Q: The target is a bacterial protein-glutamate O-methyltransferase, with this sequence: MFTKLYYDILTDLIYKNTGIVFDEKKKYFVENRVKEHMEELGISSLKEYIYRLKVDKNVLKDFISKITVNETYFYREYYHLKALARLVQTENFGYPVKVLSIPCSTGEEPYSIAIVLNEVLENPLKFEVVGVDIDRNALERAKEGIYGKRSVSKLPSEYLEKYFDETPDGRWRVKEILRRRVRFYEGNILDRLFMKGLGTFHYVFCKNLLIYFDDRARMQAINNLYDIMADGGYLFLGHAESVSRSSSLFEPVKIEGTILYRKAVEEEEDEW

The starting nanobody, numbered sequentially along its chain, is: EVQLVESGGGLVQAGGSLRLSCVASGINISRHGMAWYRQPPGNERDWVATILFGMITYADSVKGRFTVSRDNAKNTLYLQMNSLEPEDTATYYCWDMNSRIWGQGTLVTVSS

A: All structures and outcomes here are model predictions, so experiments might show different effects on binding.

Q: What does R100→K do in the binder's CDR3?

A: It is predicted to be advantageous and becomes the baseline. R100 forms a salt bridge with the target's D191 and rests against its F194. Lysine keeps the F194 contact but trades the salt bridge for a hydrogen bond to the backbone of target E186. Its compact charged tip may suit that site better than arginine's broad one. The gain comes despite binder F53 losing target V182 and binder M55 losing target P96.

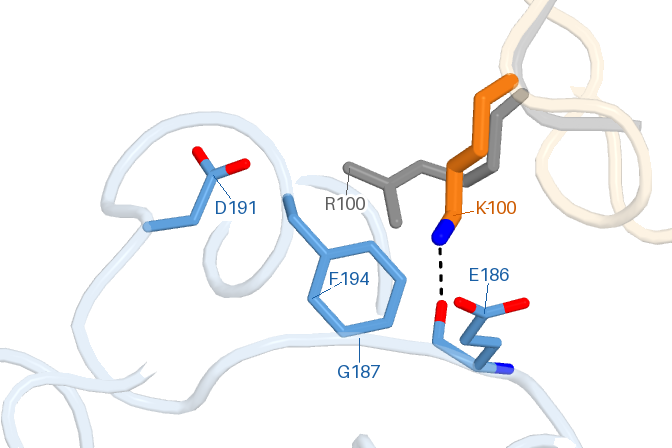
R100→K near target E186, D191 and F194, with the old side chain gray, the new one orange and target residues blue. In every panel, a dashed line is a polar contact in that particular model; only those that persist from model to model count as bonds in the text.

Q: And M97→N, in the same loop?

A: The modelled interface deteriorates sharply, and the baseline stands. M97 lies against the target's Y185 and L198, whereas the asparagine variant cannot be placed on the target with confidence. There are no new contacts to read, but a short polar amide is probably a poor substitute for methionine on this hydrophobic patch.

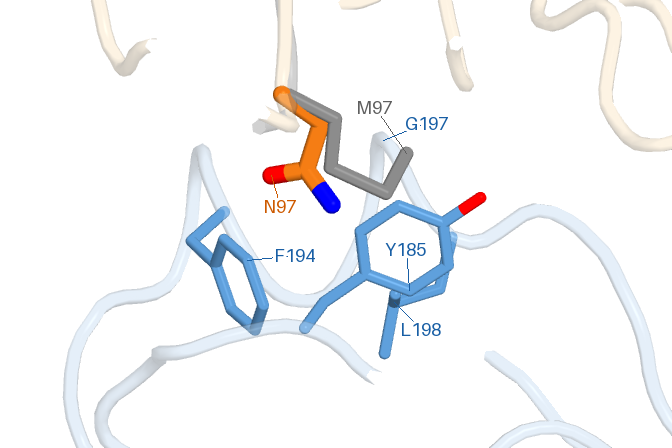
M97→N laid onto the earlier design's pose, with target Y185, F194, G197 and L198.

Q: How does its neighbor fare with N98→W?

A: The substitution is predicted to be tolerated, scoring about level with the baseline, and is not kept. Tryptophan touches the target's Y185, as asparagine does. Elsewhere, the backbone of binder G33 gains a hydrogen bond to Y185, while binder T50 and M55 pick up target G199 and P96. These additions bring no clear benefit, so extra contacts alone need not make a better design.

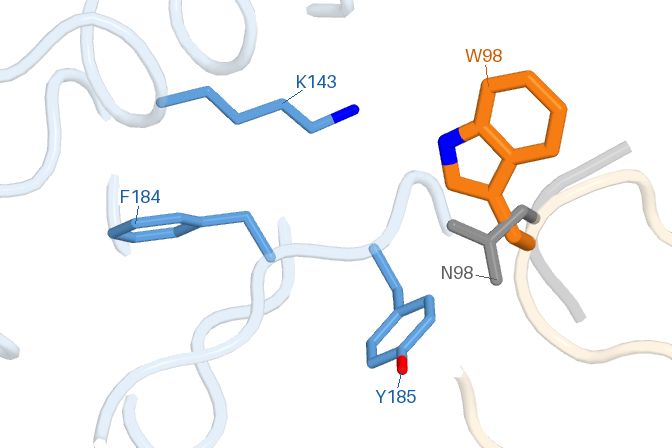
N98→W with target K143, F184 and Y185.

Q: What about R31→K in CDR1 together with L52→W in CDR2?

A: The pair scores far below the baseline and is dropped. R31 only grazes the target's R183, and lysine has no consistent partner. L52 rests on target Y185, but tryptophan meets V130 and F201 instead, and binder F53 loses target R181. The large ring may disturb how CDR2 sits on the target's strands, although this trial cannot separate the two substitutions.

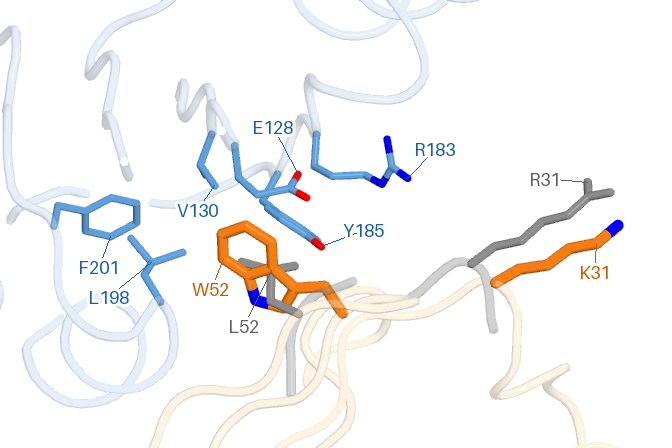
R31→K and L52→W with target E128, V130, R183, Y185, L198 and F201.

Q: What happens with T50→F in CDR2?

A: It is predicted to be severely damaging, so T50 stays. Threonine hydrogen-bonds to the backbone of the target's G197, and with phenylalanine the model finds no reliable binding arrangement. The ring has no hydroxyl to offer and may also be too large for such a close approach to the target's main chain.

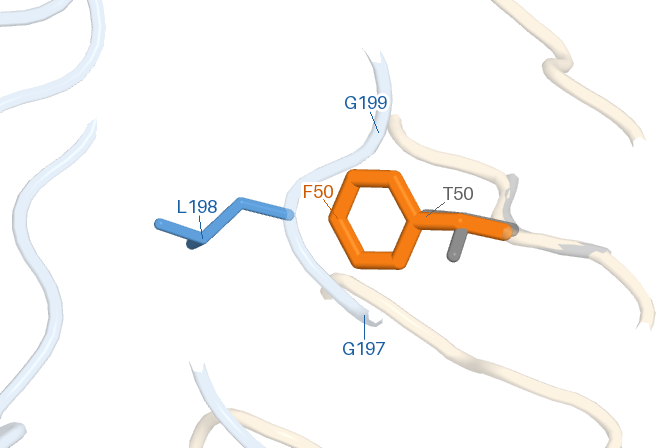
T50→F laid onto the earlier design's pose, with target G197, L198 and G199.

Q: How do M97→L and N98→D fare together in CDR3?

A: The modelled interface improves, and both join K100 in the baseline. Leucine keeps methionine's contacts with target Y185 and L198 and adds F194, while aspartate touches Y185 as asparagine does. Binder F53 and M55 also regain target V182 and P96. A branched hydrophobic side chain fitting among three target residues is a plausible explanation, but neither substitution is tested alone, so neither can take the credit.

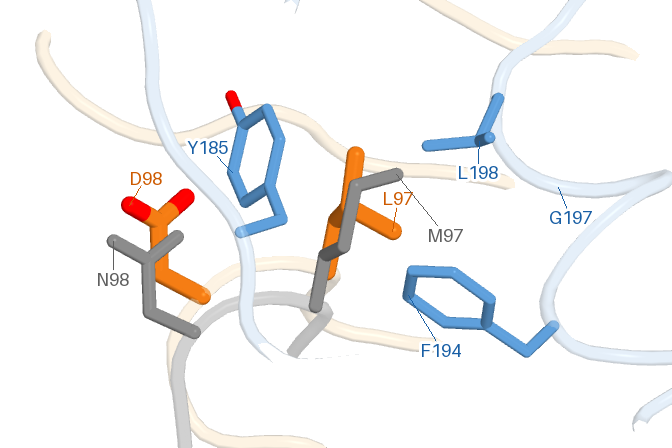
M97→L and N98→D with target Y185, F194, G197 and L198.

Q: What comes of G33→L in CDR1?

A: It scores far below the baseline and is discarded. Glycine only brushes the target's Y185, and leucine makes fuller contact with it. However, binder F53 loses target R181 and V182, and binder L97 loses target L198. A side chain here seems to act as a wedge, gaining one contact while displacing the neighboring loops.

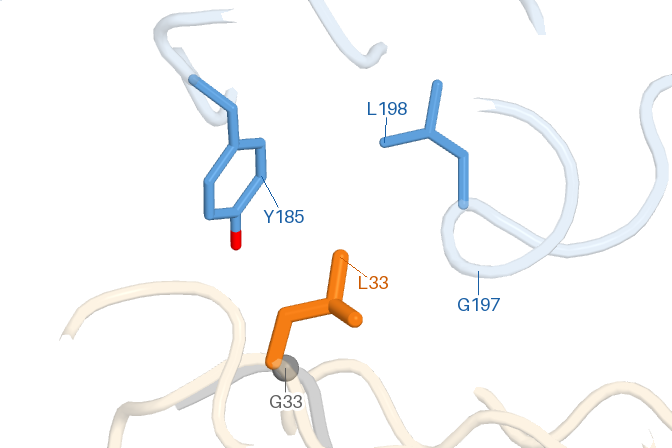
G33→L with target Y185, G197 and L198.

Q: And G33→L combined with D98→E?

A: The combination is predicted to be damaging, and the baseline is unchanged. L33 again meets the target's Y185, which glutamate touches just as aspartate does. Binder F53 loses target E128, R181 and V182, so both variants with L33 loosen the same residue's hold. The drop is smaller than with G33→L alone. The longer glutamate may ease the fit, but the contacts do not make clear how.

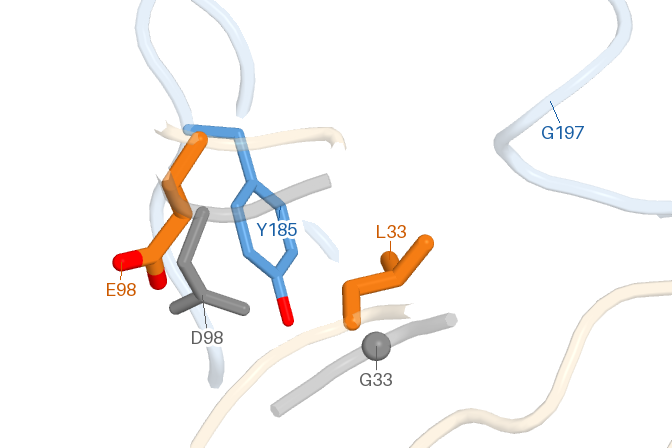
G33→L and D98→E with target Y185 and G197.

Q: What is the effect of T57→Q in CDR2 with D98→F in CDR3?

A: The modelled interface deteriorates, and neither is carried forward. T57 skims the target's K98, G199 and T200, whereas glutamine sits against all three and hydrogen-bonds to the T200 backbone. The backbones of binder G33 and R45 also gain hydrogen bonds to target Y185 and R192. Against that, phenylalanine only grazes target K143 and Y185, and binder M55 loses target E128. An exposed hydrophobic ring could be costly, but tryptophan is tolerated at this position in an earlier baseline, and the contacts leave the cause unsettled.

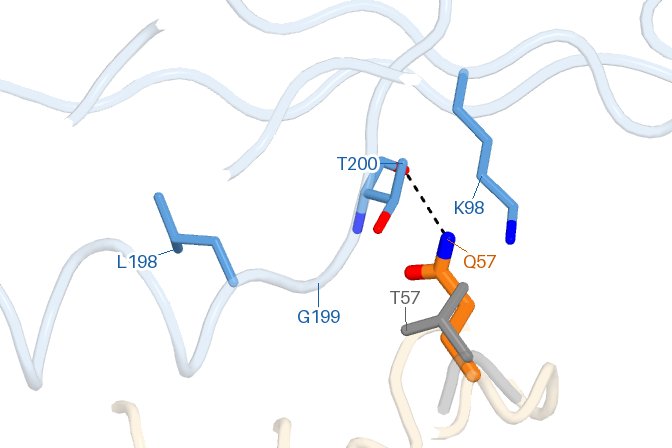
T57→Q with target K98, L198, G199 and T200.

Q: What does T50→G do?

A: This variant falls far below the baseline and is set aside. The hydrogen bond to the target's G197 backbone disappears, and glycine makes no lasting contact in its place. Binder F53 gains target V130 while binder M55 loses target E128, suggesting that CDR2 shifts. Since both a larger residue and a smaller one fare badly, threonine probably supplies a useful combination of modest size and hydrogen bonding.

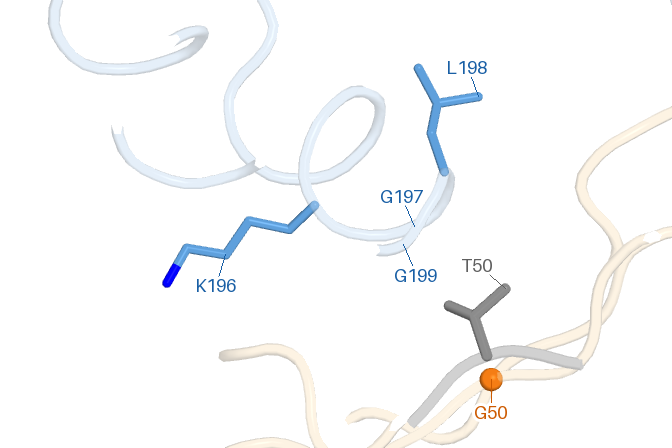
T50→G with target K196, G197, L198 and G199.

Q: How about W95→F in CDR3?

A: It is predicted to be tolerated, with no real change, and the baseline keeps tryptophan. W95 lies against the target's F194, while the smaller ring has no stable target contact, and binder L97 loses target L198. The contacts do not explain why this costs so little, though W95's contact with F194 appears dispensable.

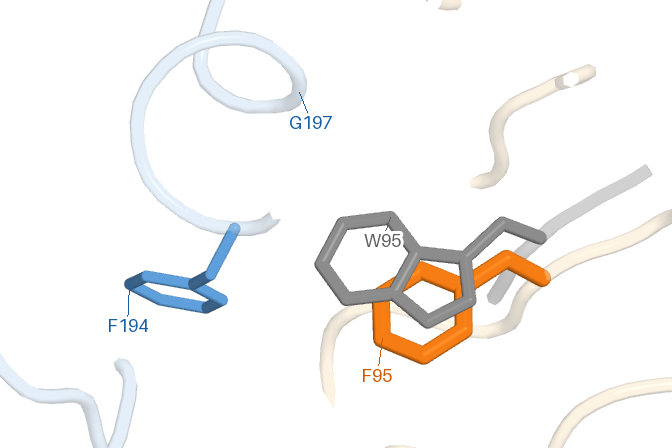
W95→F with target F194 and G197.

Q: What follows from M55→S in CDR2?

A: It scores above the baseline and is carried forward. Methionine leans on the target's P96 and E128. Serine gives up that packing and forms a hydrogen bond with E128. A small hydroxyl is likely a better partner for a charged carboxylate than a long nonpolar chain is.

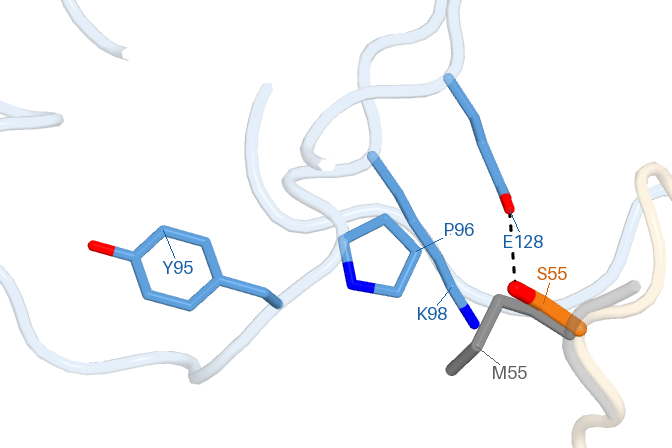
M55→S with target Y95, P96, K98 and E128.

Q: And S55→F at that position?

A: The substitution is predicted to be damaging, so serine remains. Phenylalanine lies against target P96 and E128, much as methionine does, but cannot make the hydrogen bond. Binder W95 also loses a contact with target G197. Both bulky nonpolar residues trail serine, which supports the inference that a small polar group suits this spot.

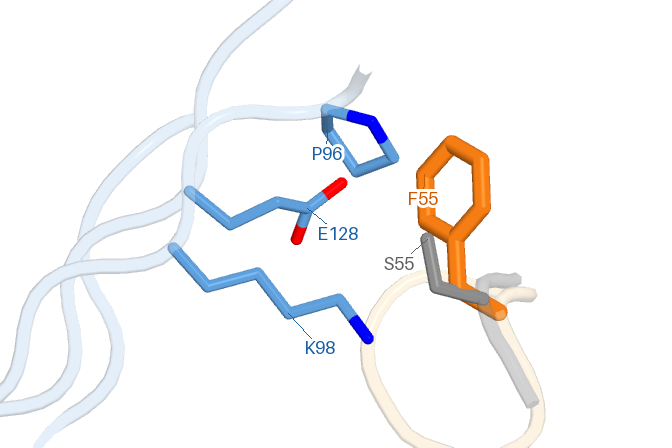
S55→F with target P96, K98 and E128.

Q: What about L52→F with S55→A, both in CDR2?

A: The modelled interface deteriorates greatly, and both are rejected. Phenylalanine keeps leucine's contact with target Y185 and adds V130. Alanine touches target P96 but loses the hydrogen bond to E128, and binder L97 comes away from target F194. Either substitution could be responsible. Both trials with an aromatic residue at 52 score poorly, hinting at crowding, but each includes a second change.

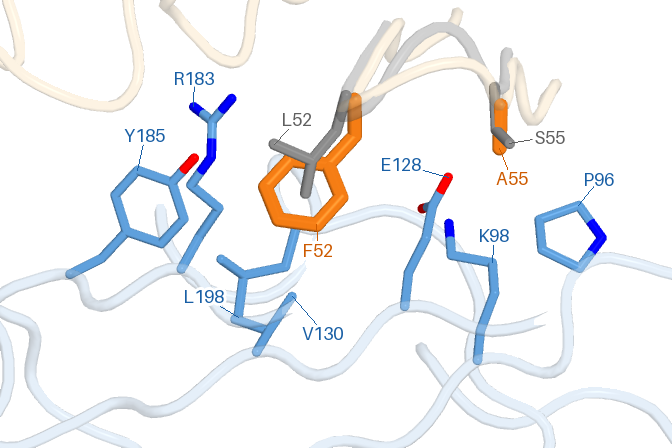
L52→F and S55→A with target P96, K98, E128, V130, R183, Y185 and L198.

Q: Which design is best overall?

A: The baseline carrying M55→S, M97→L, N98→D and R100→K scores far above the start, and its interface is predicted with confidence. Its sequence is: EVQLVESGGGLVQAGGSLRLSCVASGINISRHGMAWYRQPPGNERDWVATILFGSITYADSVKGRFTVSRDNAKNTLYLQMNSLEPEDTATYYCWDLDSKIWGQGTLVTVSS

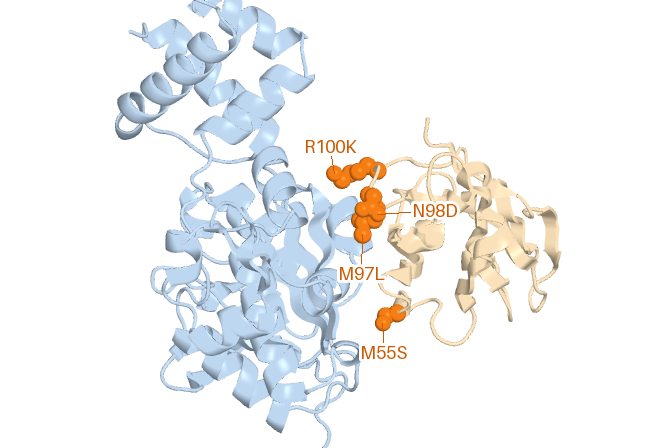
The whole final complex, with the target pale blue, the binder pale orange and side chains that differ from the start as orange spheres.

Q: What does this target want from a binder?

A: The predictions favor hydrophobic packing on the target's Y185, F194 and L198, with polar contacts around it. Binder L97 touches all three, with L52 on Y185 and F53 across target E128, R181, V182 and R183. The favored polar residues are threonine at 50 for the target's G197 backbone, serine at 55 for its E128, and lysine at 100 for its E186 backbone.

The framework contributes too, although no trial tests it. Binder Y37 hydrogen-bonds to the backbone of target L193 and G197, D46 forms salt bridges with target R192 and K196, and W47 covers target K196 and G199.

Binder position 95 accepts either aromatic residue tried, and 98 appears to allow some variety. The predictions favor keeping glycine at 33 and avoiding asparagine at 97, glycine or phenylalanine at 50, bulky nonpolar residues at 55 and, less certainly, aromatics at 52.